The target is a Chloroflexota mycothiol-dependent maleylpyruvate isomerase metal-binding domain-containing protein.

Target sequence: MSDRNELIERLESTVDSGLGYFLGPGRSSDVKIGDWGVWEVLCHMVYWHQATVSGVEAVAAGAGPYLIDGETDEVNDRFIASMAGRSSDELAEEIRGLQSKLSSAVRQMSDPAATVFIRQSGASASALDRVEQITRHWQSHVDELASAG

Starting nanobody, numbered sequentially: EVQLVESGGGLVQPGGSLRLSCAASGRIDSNANKGWYRQAPGKGRELVAGISGRGGSTGYADSVKGRFTISRDNAKNTLYLQMNSLRPEDTAVYYCAFWEQGSRSAPPPNTVYWGQGTLVTVSS

All structures and binding changes here are computed, not measured in the lab.

Q: Binder Gly53 grazes target Asp69, and Ser103 grazes target Gln50. Is G53I+S103R likely to strengthen binding?

A: No, it is probably neutral. Ile53 still only skims Asp69, and Arg103 finds no steady partner, so the added bulk seems unused. The starting design remains the current lead.

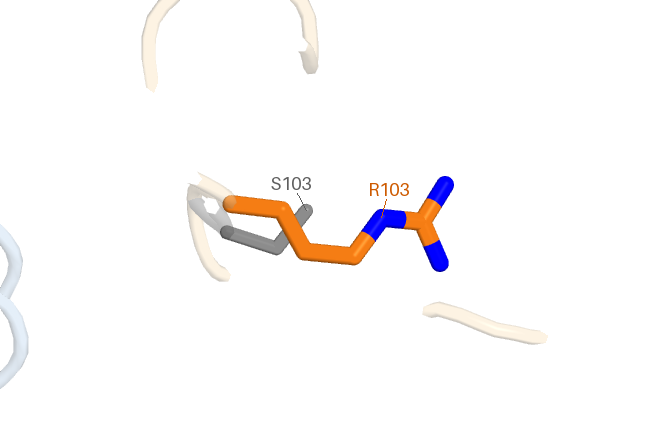
S103R, with no target residue close enough to draw; close-ups show old side chains gray, new ones orange and target residues blue. Throughout, dashed lines are the polar contacts of just the one model drawn; the discussion ignores those that don't recur across predictions.

Q: Binder Gln101 rests against target Tyr66 and hydrogen-bonds to Leu67's backbone, which Ile51 lies near; Asn110 has no steady partner. Does I51M+Q101P+N110D do anything to predicted binding?

A: Yes, it weakens it sharply, leaving no reliable placement. Proline cannot make glutamine's hydrogen bond, a plausible cause, though the swaps cannot be separated.

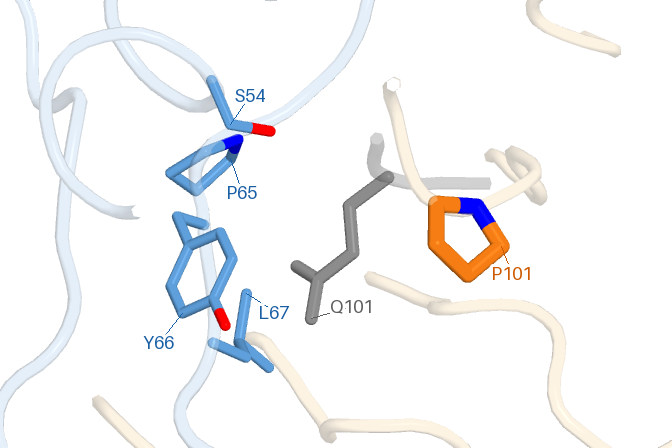
Q101P overlaid on the lead's pose, near target Tyr66 and Leu67.

Q: Binder Arg54's backbone hydrogen-bonds to target Asp69, while Trp99 covers target Gly64 and Pro65 and bonds to their backbone. How does R54E+W99H look for predicted binding?

A: Very poor; the complex becomes uncertain. Glutamate may repel Asp69, and histidine may be too small to cover the loop.

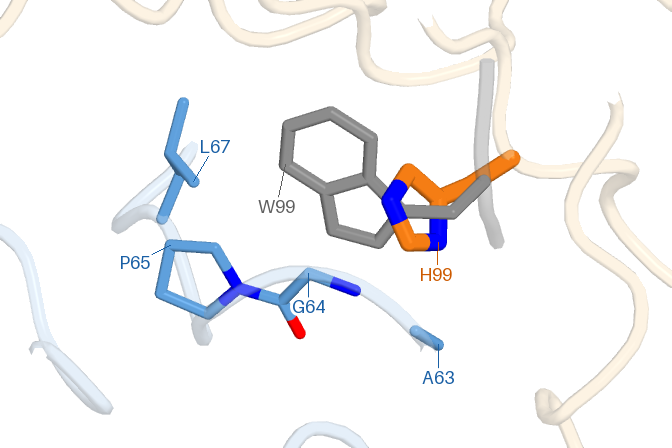
W99H overlaid on the lead's pose, near target Gly64 and Pro65.

Q: Binder Gly55's backbone bonds to target Asp69, Thr58 brushes target Ile118 and Gly122, and Asn110 is unengaged. Would G55T+T58S+N110S strengthen the modelled grip?

A: No, it weakens it. Thr55 presses against Asp69, and although Arg54 gains a salt bridge there, binder positions 52, 54 and 55 lose hydrogen bonds to it. A branched side chain may distort this CDR2 turn.

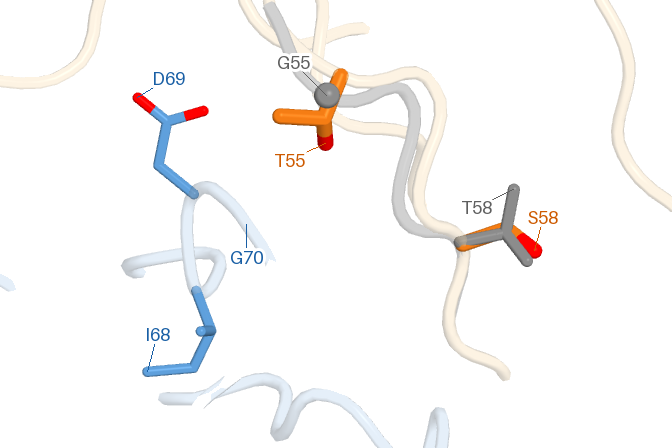
G55T+T58S beside target Ile68, Asp69 and Gly70.

Q: Binder Ser57 hydrogen-bonds to target Ile68's backbone, and Val112 touches target Ala63. How does S57N+V112A compare with the current lead in predicted affinity?

A: It outperforms it and becomes the lead. Asn57 keeps the Ile68 bond and adds others to target Gly70 and Gln120, probably because its amide reaches farther. Ala112 still meets Ala63, and binder Trp114 now bonds to target Gly62's backbone, so either swap could contribute.

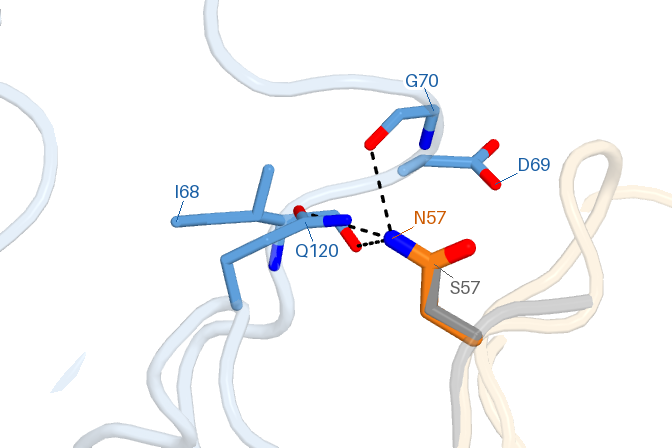
S57N among target Ile68, Gly70 and Gln120.

Q: Binder Trp99 now spans target Ala63 to Pro65, and Asn110 grazes target Ala61. Is W99T+N110I likely to strengthen binding?

A: No, it probably weakens it greatly, and no convincing complex emerges. As with histidine, losing the broad indole ring is the suspect, though neither replacement comes alone.

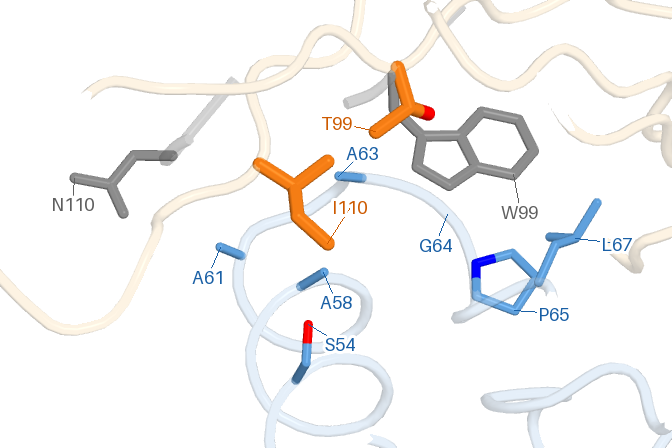
W99T+N110I overlaid on the lead's pose, near target Ala61, Gly64 and Pro65.

Q: Binder Asn33 sits against target Leu67, and Thr58 brushes target Ile118 and Gly122. Does N33W+T58Q do anything to predicted binding?

A: Yes, it weakens it severely, with no dependable pose. Tryptophan may be too large to fit beside Leu67.

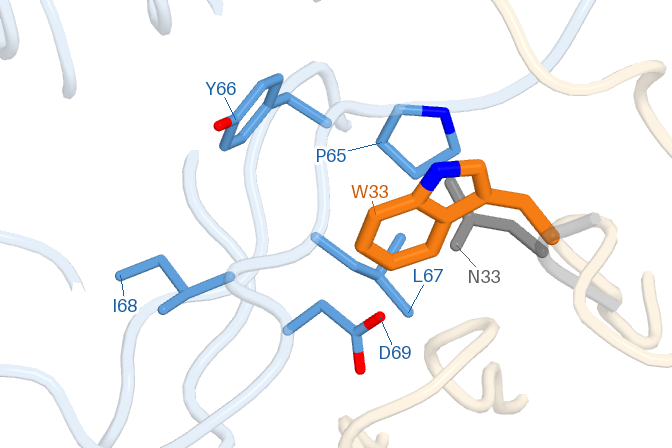
N33W overlaid on the lead's pose, near target Tyr66 and Leu67.

Q: Binder Ser52 touches target Leu67 and hydrogen-bonds to Asp69; Gly56 skims Asp69, and Gly102 skims target Ser54. How does S52I+G56L+G102E look for predicted binding?

A: Very poor; the nanobody cannot be placed reliably. Replacing a hydroxyl and a glycine with greasy side chains may deprive Asp69 of polar partners, though Glu102 could also matter.

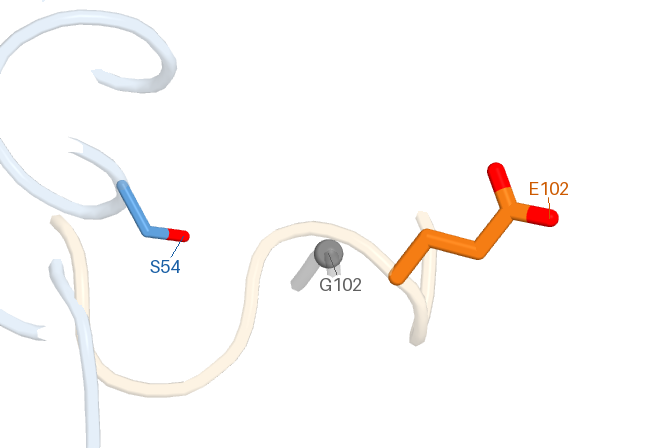
G102E overlaid on the lead's pose, near target Ser54.

Q: Binder Gly56 and Asn110 only graze target Asp69 and Ala61, respectively. Would G56S+N110Y strengthen the modelled grip?

A: Yes, and this variant becomes the lead. Ser56 hydrogen-bonds to Asp69 and target Gly70's backbone. Tyr110 lies along target helix residues Ser54, Glu57 and Ala58, bonding to Glu57. Both swaps turn near misses into contacts, apparently outweighing bonds lost by binder Gly55 and Asn57.

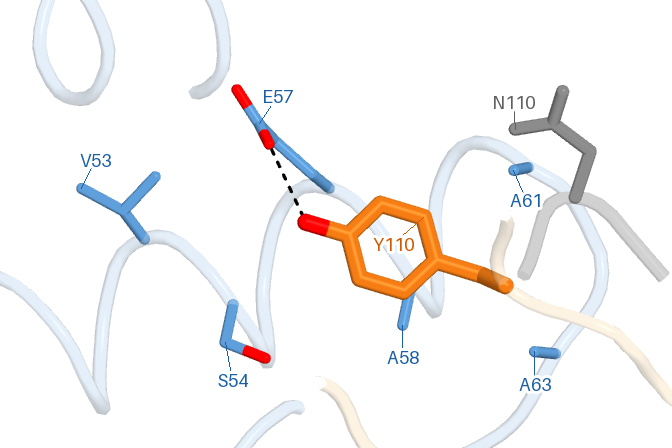
N110Y beside target Ser54, Glu57 and Ala58.

Q: Binder Gly102 skims target Ser54 and Tyr66, and Ser103 is unengaged. Arg104 touches target Gln50, Phe79 and Met83 and pairs with Glu94, but sits near positively charged Arg86. How does G102N+S103L+R104Y compare with the current lead in predicted affinity?

A: It comes out ahead and takes over. Leu103 nestles among target Tyr47, Gln50, Ala51, Tyr66 and Phe79, while Tyr104 meets Phe79 and Ser82. Asn102 adds little contact. Filling this largely aromatic pocket and removing the like-charge pairing plausibly repay the lost salt bridge.

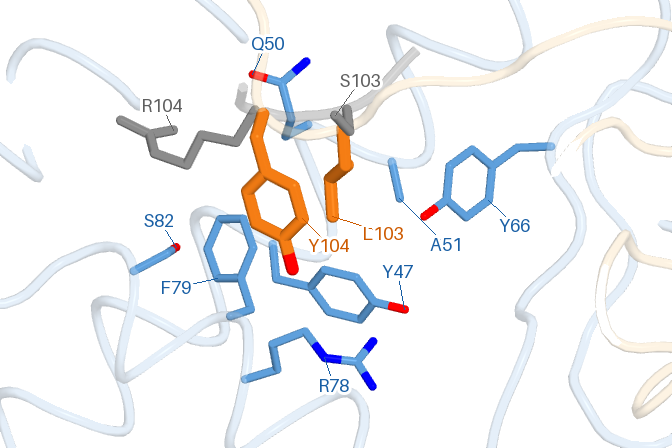
S103L+R104Y among target Tyr47, Tyr66, Phe79 and Ser82.

Q: Binder Ser56 bonds to target Asp69 and Gly70, and Leu103 occupies the pocket. Is S56G+L103Y likely to strengthen binding?

A: No, it probably weakens it. Gly56 lacks serine's bonds, and Tyr103 meets target Tyr66 and Asp69 but loses the rest of the pocket. Like arginine earlier, tyrosine may be too long or polar to settle inside.

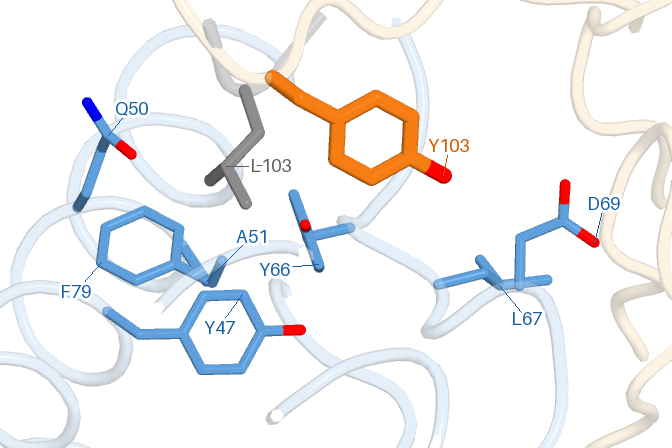
L103Y near target Tyr47, Tyr66, Asp69 and Phe79.

Q: Binder Gln101 touches target Tyr66 and bonds to Leu67's backbone, while Ala112 meets target Ala63. Does Q101F+A112N do anything to predicted binding?

A: Yes, it weakens it greatly. Phe101 contacts target Ser54, Ala58, Pro65 and Tyr66, and Asn112 bonds to target Gly62. However, the Leu67 bond disappears, and binder Trp99 loses its bond to target Gly64. Extra packing seems a poor substitute for these backbone bonds.

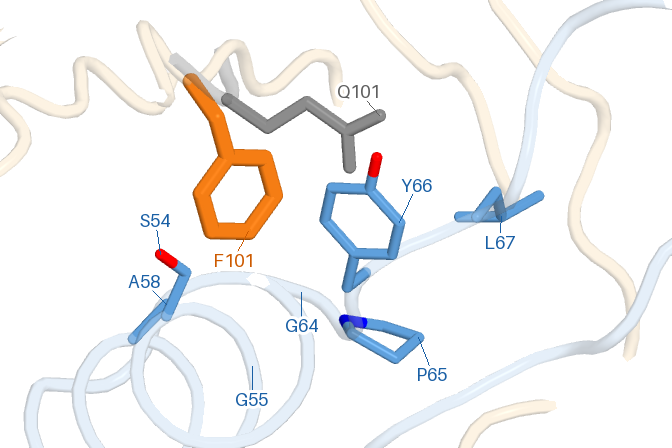
Q101F among target Ser54, Ala58, Pro65 and Tyr66.

Q: Binder Ile51 brushes target Leu67; Asn57 now bonds to the backbones of target Ile68, Ile118 and Arg119 and touches Gln120. How does I51L+N57D look for predicted binding?

A: Very poor. Leu51 behaves much like isoleucine, but Asp57 loses all those contacts and sits near Asp69. Aspartate probably suffers both from repulsion and from having no side-chain hydrogen to donate.

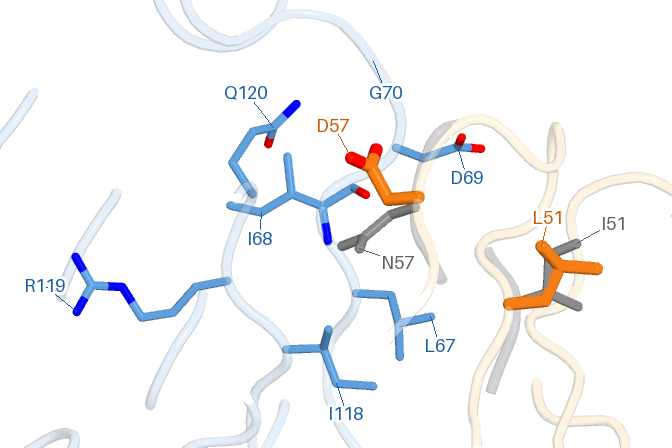
I51L+N57D near target Ile68, Asp69, Ile118 and Arg119.

Q: Binder Ser56 bonds to target Asp69 and Gly70, and Tyr110 covers target Glu57, Ala58 and Ala61. Would S56G+Y110P strengthen the modelled grip?

A: No, it weakens it drastically, leaving no trustworthy pose. Both swaps remove hydrogen-bonding groups, and proline may also bend CDR3.

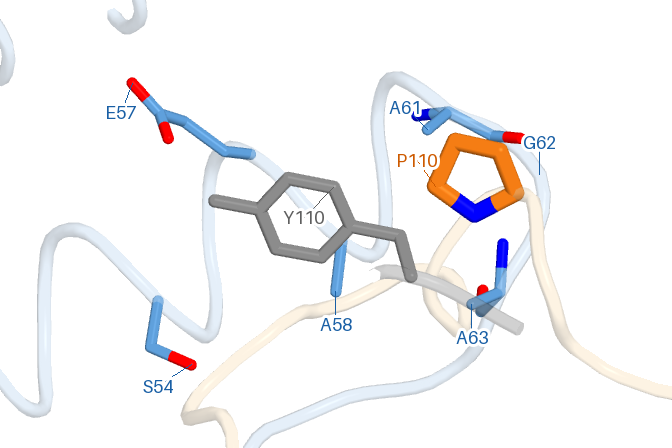
Y110P overlaid on the lead's pose, near target Glu57, Ala58 and Ala61.

Q: Binder Asn57 links the target's Ile68 loop to its Ile118 strand, and Tyr110 lies on the Glu57 helix. How does N57S+Y110G compare with the current lead in predicted affinity?

A: It falls short. Ser57 keeps only the Ile68 bond, and Gly110 has no steady partner. The milder drop suggests that losing tyrosine does not alone explain the previous collapse.

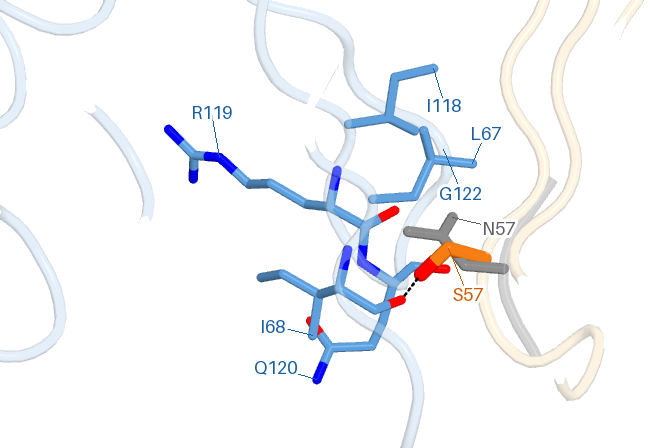
N57S near target Ile68, Ile118 and Arg119.

The best design carries forward S57N+V112A, G56S+N110Y and G102N+S103L+R104Y. It has a confidently modelled interface and is predicted to bind far better than the start.

Final sequence: EVQLVESGGGLVQPGGSLRLSCAASGRIDSNANKGWYRQAPGKGRELVAGISGRGSNTGYADSVKGRFTISRDNAKNTLYLQMNSLRPEDTAVYYCAFWEQNLYSAPPPYTAYWGQGTLVTVSS

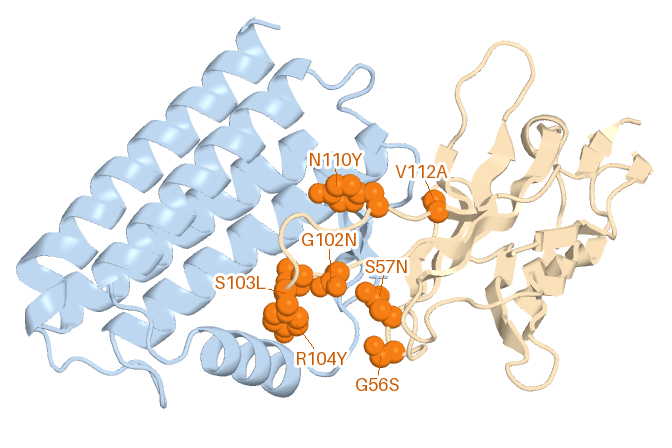
The final complex, with the target pale blue, the binder pale orange and changed side chains as orange spheres.

The predictions favor a binder that grips the target's Gly62 to Gly70 loop and extends onto the neighboring helices. On the binder, Trp99 and Gln101 supply a broad ring and an amide for the loop's backbone. Small hydroxyls at 52 and 56 bond to target Asp69, Arg54 pairs with target Glu74, and neutral Asn57 bridges to the strand. Leucine at 103 suits the aromatic pocket, while tyrosines at 104 and 110 cover the helices, and a small residue suffices at 112.

Because the swaps come in groups, individual contributions remain inferences. With that caution, the predictions argue against negative charge near target Asp69, bulk at binder positions 33, 52, 55 and 56, a smaller residue at 99, proline at 101 or 110, and trading backbone hydrogen bonds for hydrophobic contact.